# Editing a minibinder against a Marinovum algicola nuclease

The target was a nuclease from Marinovum algicola, possibly a single domain of it.

Target sequence: MNARKTILMTALTLCAGLPVAAAETLRGEIWAYVHPDDGYAEALDSVRVADQRVRLANIDNVQMSDRDARRALRAIDNSIGGKPAVCRITHIDGKGRLNGTCKIGQWDVGDILVKAGYAFHR

Starting minibinder, 86 residues: VNEEELLKLFKENPKLARKLVKLFKKYFKEHPEYFGPGATAEEIKKIFPDFAKLMDEAYEKLGGKGDLDDFYVTFIFFLQLYVIQN

Predicted complex (target, then binder):
């Protein structure tokens, strides 16, 4: 994944070297987050929106086997994948990951995962 | 299987849908531990044979393709969303 589409946007915001605005709203189709460097169970605290990982700030992970986590990620993709979502980014953590909350229409995605038994509320 | 296919199944089979939702609501309230990320067709059939029979009927109506446990996990997640919406 390359950052080509974002190269010029920061420069257009402020040319004088002032800090750019804090992370804000991210809009796009929502998908389960999967990455080769992350275990499946660890991936369940996150989604992918606008081709970026968003760690869901209102949840914590549930312990589960890799098999169960893969099935959970597939269930997420099959049930909510491709739907338009809006994420409000609240901060960037020490690992550089976007953290925030995401909604599909009026429903919070973290709440959906908690009700399904895939996560705990933080 | 995806949400569009499952919604179509429910539209085309309203009696099956009502029975599945009714049993799911009952059994999830009583024993939520069987419907989490580790759910399997084998375990659900052992504990809730009437619900499993309806789940298997749905699987067959949708073509009976793919891993049955993957189908159960996806459908149970769909049922959770469906119940929230209705």
């Amino acid at each position: 994944m390359n950052a080509r589409k974002t190269i010029l946007m920061t420069a257009l915001t402020l040319c004088a070297g002032l800090p750019v605005a804090a992370a804000e709203t991210l809009r796009g189709e929502i998908w389960a987050y999967v990455h080769p460097d992350d275990g499946y169970a660890e991936a369940l605290d996150s989604v992918r929106v606008a081709d970026q990982r968003v760690r869901l700030a209102n949840i914590d992970n549930v312990q589960m086997s890799d098999r169960d986590a893969r099935r959970a990620l597939r269930a997420i993709d099959n049930s909510i994948g491709g739907k338009p979502a809006v994420c409000r980014i609240t901060h960037i953590d020490g690992k550089g990951r976007l953290n925030g909350t995401c909604k599909i229409g009026q429903w919070d995605v973290g709440d959906i995962l908690v009700k399904a038994g895939y996560a705990f509320h933080r | 299987v995806n949400e569009e296919e499952l919604l179509k199944l429910f539209k085309e089979n309203p009696k099956l849908a009502r029975k599945l939702v009714k049993l799911f609501k009952k059994y999830f309230k009583e024993h939520p531990e069987y419907f989490g990320p580790g759910a399997t067709a084998e375990e659900i059939k052992k504990i809730f044979p009437d619900f499993a029979k309806l789940m298997d009927e749905a699987y067959e109506k949708l073509g009976g393709k793919g891993d049955l446990d993957d189908f159960y996990v996806t459908f149970i997640f769909f049922l959770q969303l469906y119940v929230i919406q209705n």

The site was largely helical, spanning target Asp68 to Ile80 and Ile112 to Ala116, with Met64, Trp107, Gly117 and Tyr118 in loops and Lys83 on a strand. All structures, and every judgment of how an edit affected binding, were computed rather than measured. Each variant was compared with the template, the best design up to that point.

## Helix 5 and the neighbouring loops

Variant 1 was p.Val1Glu + p.Leu81Ala. Val1 had made a backbone hydrogen bond to target Asn78, and Leu81 had rested against target Ser79 and Ile112. The predicted outcome was a large loss of binding. No reliable complex emerged. Alanine probably left a hydrophobic contact unfilled, though the new glutamate may have contributed.

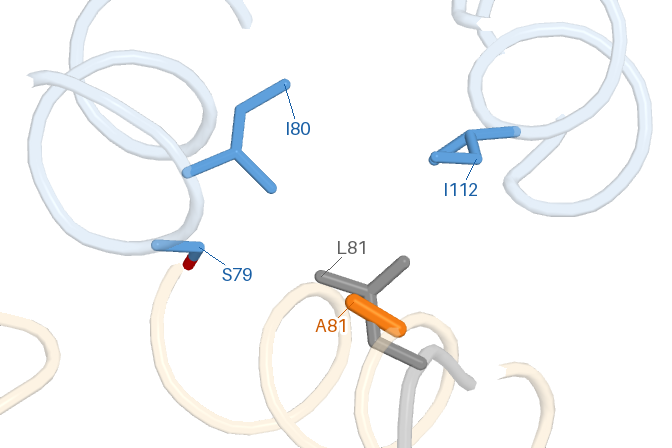
The p.Leu81Ala edit near target Ser79, Ile80 and Ile112, with the old side chain gray, the new one orange and target residues blue. Here and below, any dashes link polar atoms that lie close in one sampled model; a bond that most other predictions lack is treated as absent in the text.

Variant 2 was p.Gly36Trp + p.Leu81Val. Gly36 had grazed target Ala116, while Leu81 had met target Ser79 and Ile112. Relative to the template, modelled binding deteriorated sharply. Trp36 reached target Met64, Val81 touched target Ile80 instead, and binder Asp70 stopped packing against target Arg71. As with alanine, a shorter residue at 81 may have served Ile112 poorly.

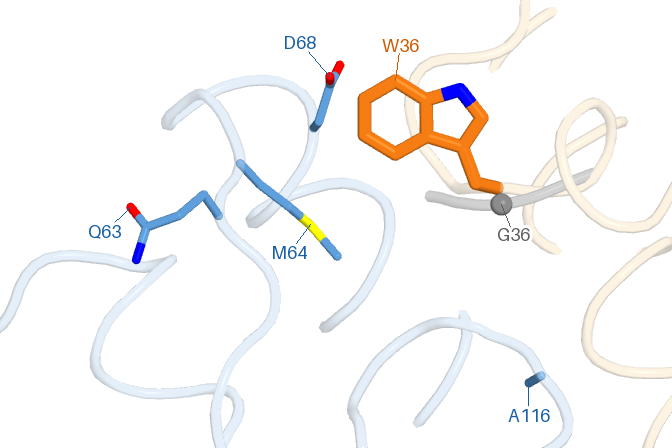
The p.Gly36Trp edit near target Met64, Asp68 and Ala116.

Variant 3 was p.Phe77Gln + p.Ile84Glu + p.Gln85Met. Phe77 had nestled among target Ala75, Ile76, Ser79, Ile112, Leu113, Ala116 and Tyr118. Ile84 had touched target Trp107 and Lys115, and Gln85 that same tryptophan. These edits greatly reduced predicted binding, leaving the placement uncertain. Polar groups at 77 and 84 would be costly to bury against such nonpolar surfaces.

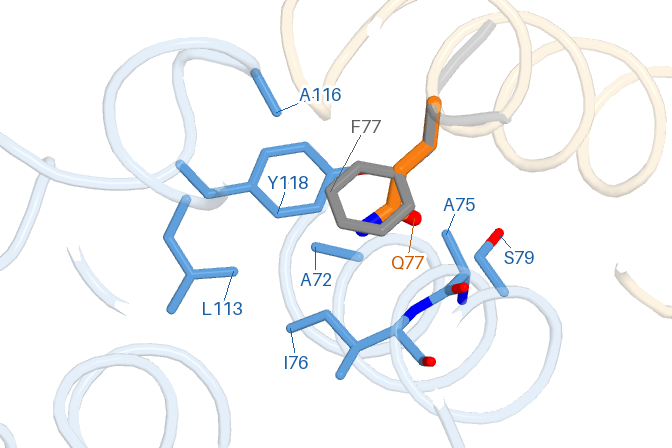
The p.Phe77Gln edit, laid onto the earlier pose, among target Ala75, Ile76, Leu113 and Tyr118.

Variant 4 was p.Asp67Glu + p.Phe77Ala. Asp67 had formed a salt bridge with target Arg71, and Phe77 had occupied the hydrophobic pocket. On this prediction, binding would be much weaker, and the docking was unresolved. Glutamate preserved the charge, so the emptied pocket seemed the likelier cause.

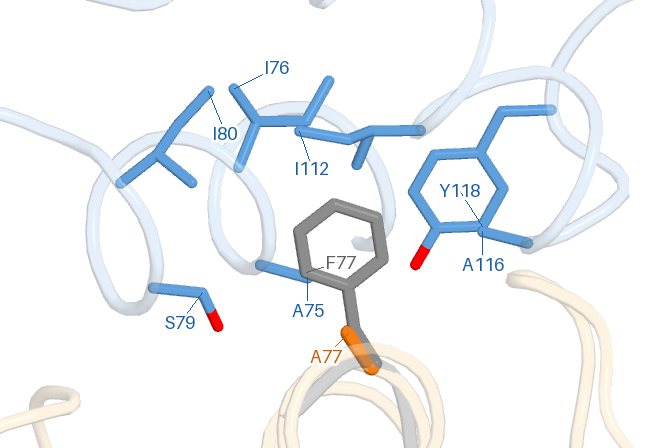
The p.Phe77Ala edit, laid onto the earlier pose, near target Ile76, Ile112 and Tyr118.

Variant 5 was p.Asp70Thr + p.Val73Gln. Asp70 had paired with target Arg71 and Arg74, and Val73 had leaned on that same Arg71. The edits were expected to worsen binding severely, and gave no dependable complex. Threonine could not balance the arginines' charge, while glutamine may have been too long.

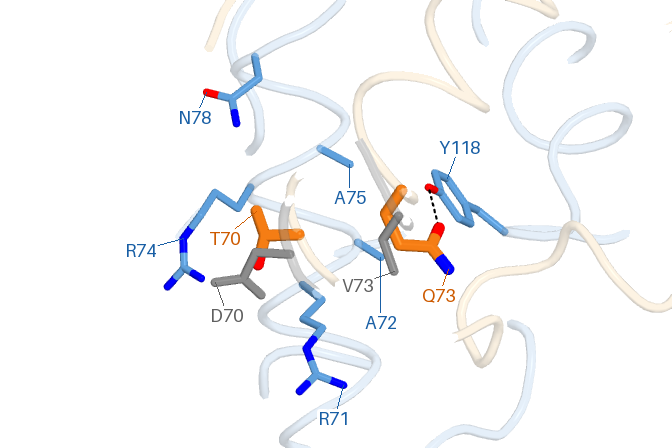
The p.Asp70Thr and p.Val73Gln edits near target Arg71, Arg74 and Ala75.

Variant 6 was p.Glu4Lys + p.Ile84Leu. Glu4, in helix 1, had no lasting contact with the target; Ile84 had touched target Trp107 and Lys115. Predicted binding went up, and this became the template. Lys4 stayed clear of the target, and Leu84 kept only the Trp107 contact. The contacts did not explain the gain, though leucine generally suits helices better than isoleucine.

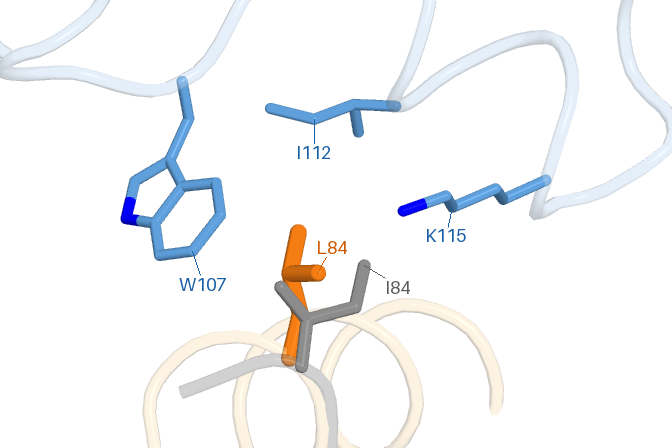
The p.Ile84Leu edit beside target Trp107, Ile112 and Lys115.

## The arginine patch and its surroundings

Variant 7 was p.Pro37Ile + p.Asp70Trp + p.Val73Ile. Pro37 had lain against target Met64, Asp68 and Tyr118, Asp70 had bridged both target arginines, and Val73 had touched target Arg71. The computed outcome was a major loss of binding, without a trustworthy structure. Removing the acid and freeing the proline loop were both plausible causes.

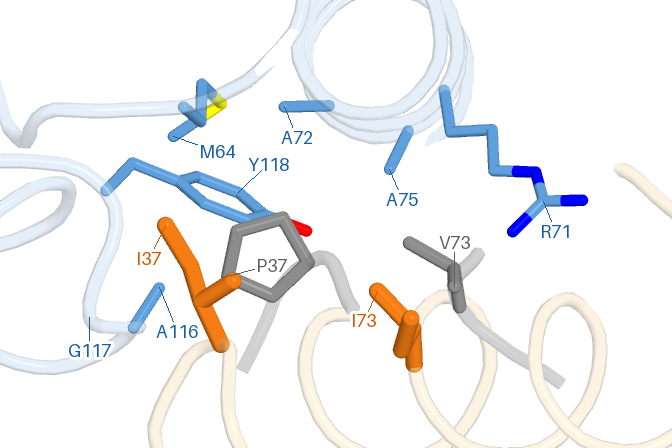
The p.Pro37Ile and p.Val73Ile edits near target Met64, Arg71 and Tyr118.

Variant 8 was p.Glu3Leu + p.Asp70Trp + p.Gln80Phe. Glu3 had made a backbone hydrogen bond with target Asn78, touched target Ser79 and formed a salt bridge with target Lys83. Asp70 had held the arginines, and Gln80 had met target Ala116. Predicted binding deteriorated steeply, and the binder found no settled position. Replacing both acids with hydrophobic residues probably left target charges unpartnered.

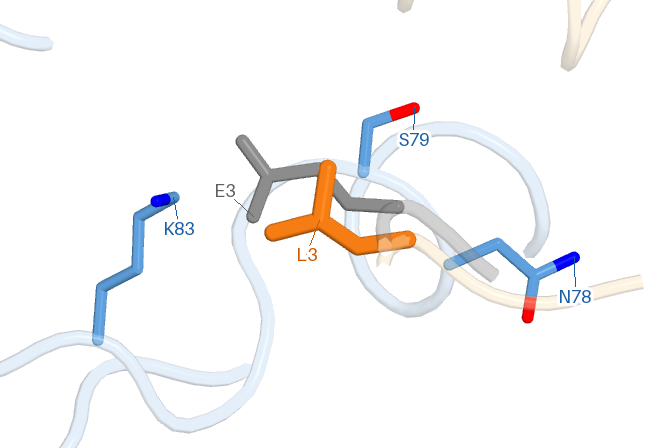
The p.Glu3Leu edit near target Asn78, Ser79 and Lys83.

Variant 9 was p.Gly38Asp + p.Val73Ser. Gly38 had brushed target Asp68, and Val73 had rested on target Arg71. In this binder, the pair greatly reduced modelled binding and left its orientation uncertain. Asp38 may have repelled target Asp68 or strained a loop that needed glycine; the serine's share could not be separated here.

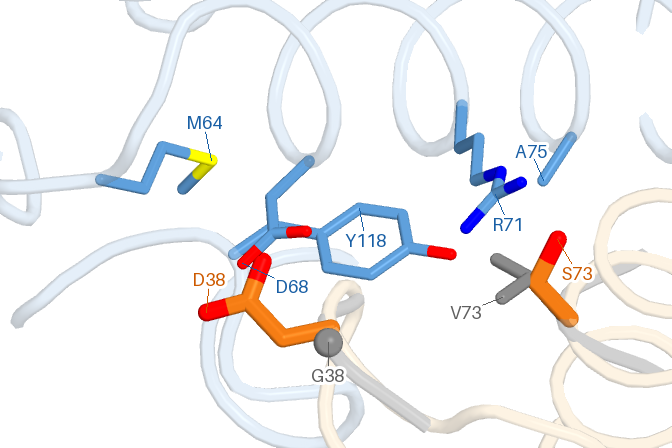
The p.Gly38Asp and p.Val73Ser edits, laid onto the earlier pose, near target Asp68 and Arg71.

Variant 10 was p.Val73Thr + p.Phe77Pro. Val73 had contacted target Arg71, and Phe77 had filled the pocket. On this prediction, binding would be far weaker, with no credible docking. Proline removed the aromatic ring and a backbone hydrogen-bond donor, probably both vacating the pocket and distorting helix 5.

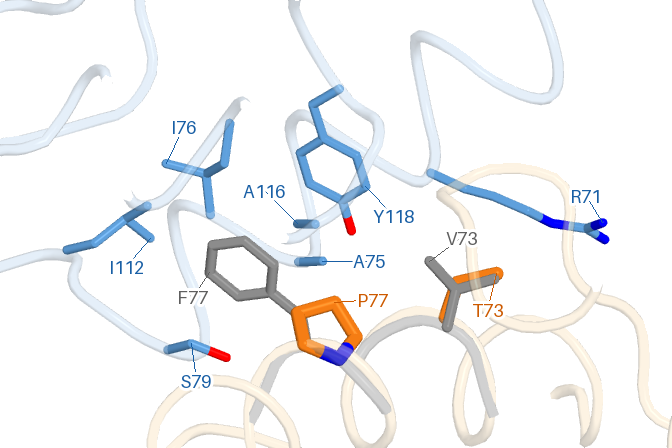
The p.Val73Thr and p.Phe77Pro edits, laid onto the earlier pose, near target Arg71, Ile76 and Tyr118.

## The rim of the site

Variant 11 was p.Val1Ser + p.Leu84Thr. Val1 had bonded through its backbone to target Asn78, and Leu84 had lain on target Trp107. The edits tended to worsen predicted binding. Ser1 touched target Asn78, binder Asn2 gained a backbone hydrogen bond to it, and Thr84 still met the tryptophan. Threonine, smaller and a poorer helix former, may have covered the ring less well.

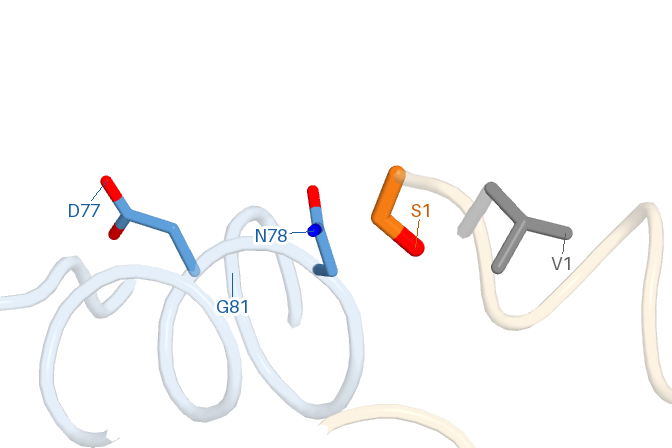
The p.Val1Ser edit near target Asp77, Asn78 and Gly81, with the old binder laid onto the new pose.

Variant 12 was p.Ala17Asp + p.Pro37Phe + p.Gly38Ser. Ala17 had stayed off the interface, Pro37 had contacted target Met64, Asp68 and Tyr118, and Gly38 had skimmed that aspartate. Computed binding was far down against the template. Phe37 added target Val62 and Gly117, while Asp17 and Ser38 gained nothing. However, binder Phe77 lost target Leu113, and binder Asn2 slipped off target Asn78. A bulkier loop may have unseated the binder, or Asp17 may have destabilized helix 2.

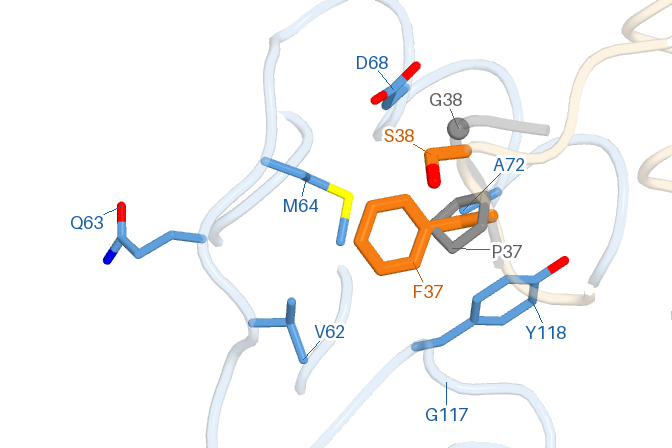
The p.Pro37Phe and p.Gly38Ser edits near target Val62, Met64, Asp68 and Tyr118.

Variant 13 was p.Asp67Leu + p.Leu84Phe. Asp67 had paired with target Arg71, and Leu84 with target Trp107. The modelled outcome was a large loss of binding. Leu67 made no persistent contact, and binder Asp70 ceased packing against the arginine, whereas Phe84 spread across target Trp107, Ile112 and Lys115. Broader contact evidently was not enough; the missing charge or the larger ring could have been responsible.

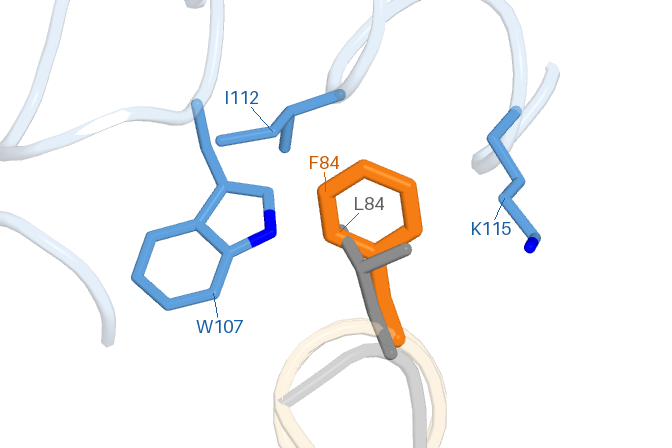
The p.Leu84Phe edit beside target Trp107, Ile112 and Lys115.

## Along helix 5 and across to helix 2

Variant 14 was p.Asp69Arg + p.Asp70Trp + p.Thr74Tyr. Asp69 had formed a salt bridge with target Arg71, Asp70 with both arginines, and Thr74 had fitted against target Ala75 and Asn78. Predicted binding deteriorated drastically, and no arrangement was convincing. Arg69 probably brought repulsion to this basic patch, and the aromatic rings may have crowded it.

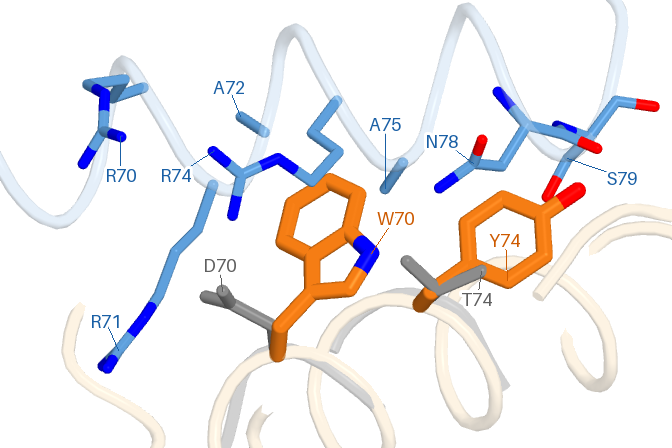
The p.Asp70Trp and p.Thr74Tyr edits, laid onto the earlier pose, near target Arg71, Arg74 and Asn78.

Variant 15 was p.Phe28Lys + p.Val73Ser. Phe28, in helix 2, had only glanced off target Lys115, and Val73 had touched target Arg71. The pair boosted predicted binding and became the template. Lys28 hydrogen-bonded to the backbone of target Lys115, plausibly a better use of this edge, and Ser73 retained the arginine contact. Binder Thr74 gained a hydrogen bond to target Asn78 but left target Ala75, and binder Leu84 reached target Lys115. Binder Asn2 and Asp70 lost their packing against target Asn78 and Arg71, respectively. Since serine was tolerated here, Asp38 looked the likelier problem in variant 9.

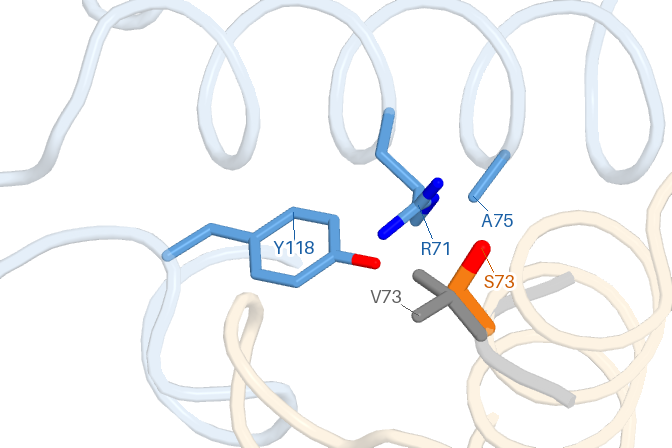
The p.Val73Ser edit near target Arg71, Ala75 and Tyr118.

Variant 16 was p.Lys22Glu + p.Glu43Lys + p.Gln80Thr. Lys22 and Glu43 had not consistently reached the target, and Gln80 by then rested on target Lys115. On this prediction, binding would be stronger, so all three edits entered the template. Thr80 touched both target Lys115 and Ala116, while positions 22 and 43 remained uninvolved. Binder Asp67 lost its salt bridge to target Arg71, suggesting that it was dispensable here. Compact threonine may have fitted more snugly, though the charge swaps could also have helped.

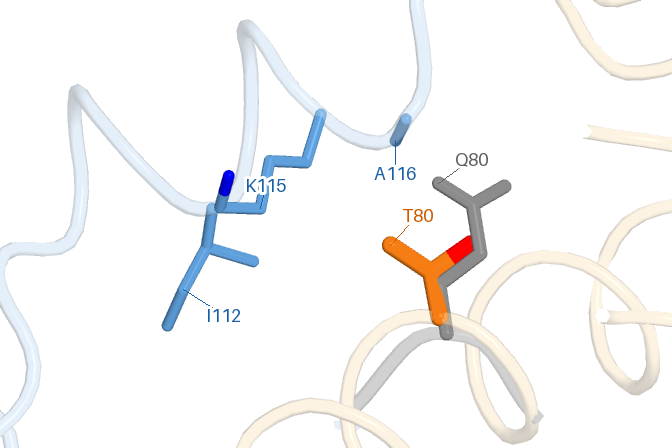
The p.Gln80Thr edit beside target Ile112, Lys115 and Ala116.

Variant 17 was p.Val1Trp + p.Pro37Ser. Val1 by then only grazed target Asn78, and Pro37 lay against target Met64 and Tyr118. These edits were expected to worsen binding greatly. Trp1 still scarcely reached the asparagine, and Ser37 kept only the methionine. Binder Glu3 left target Ser79, while binder Asp70 gained packing against target Arg74. As in the other Pro37 variants, the loop may have lost its shape.

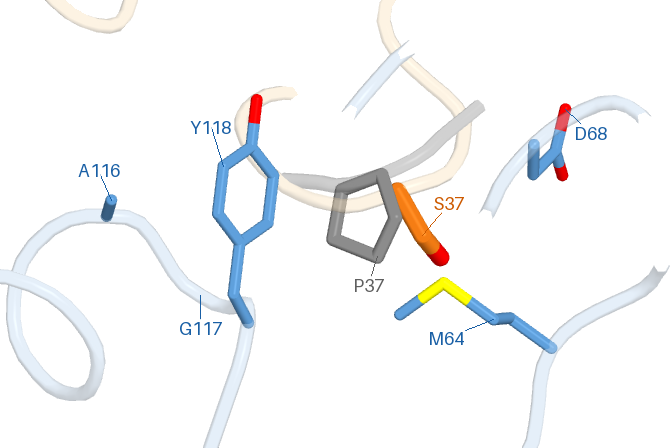
The p.Pro37Ser edit near target Met64 and Tyr118.

## What the target wants from a binder

The best design was variant 16, carrying p.Glu4Lys + p.Lys22Glu + p.Phe28Lys + p.Glu43Lys + p.Val73Ser + p.Gln80Thr + p.Ile84Leu. It was predicted to bind far better than the start, with a confidently modelled interface.

Final sequence: VNEKELLKLFKENPKLARKLVELFKKYKKEHPEYFGPGATAEKIKKIFPDFAKLMDEAYEKLGGKGDLDDFYSTFIFFLTLYVLQN

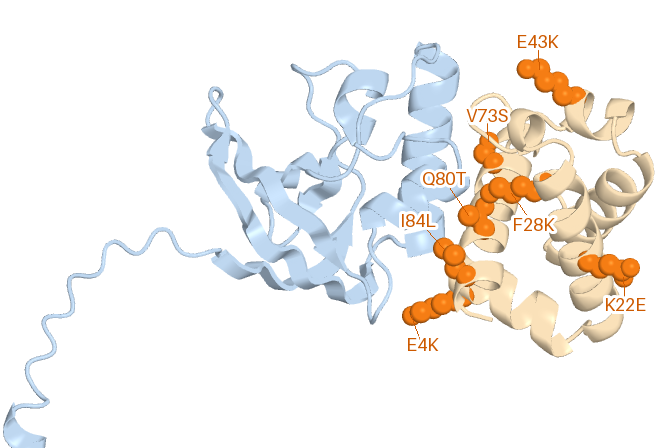
The final complex, with the target pale blue, the binder pale orange and side chains differing from the start as orange spheres.

Because edits always came in groups, each positional preference remained an inference. The predictions favored a hydrophobic face on helix 5: Phe77 in the pocket, Leu81 against target Ile112, and Leu84 beside Gln85 on target Trp107. They favored acids opposite basic residues, with Asp70 at target Arg71 and Arg74, and Glu3 at target Lys83. Small polar Ser73, Thr74 and Thr80 suited the flanks, Lys28 offered a hydrogen bond to the target backbone, and Pro37 with Gly38 suited the loop by target Met64 and Tyr118.

The predictions argued against replacing Phe77 with small or polar residues, shortening Leu81, removing the acid at 70, or altering the Pro37 and Gly38 loop. Large aromatics added at the rim were also disfavored, even when they touched more of the target.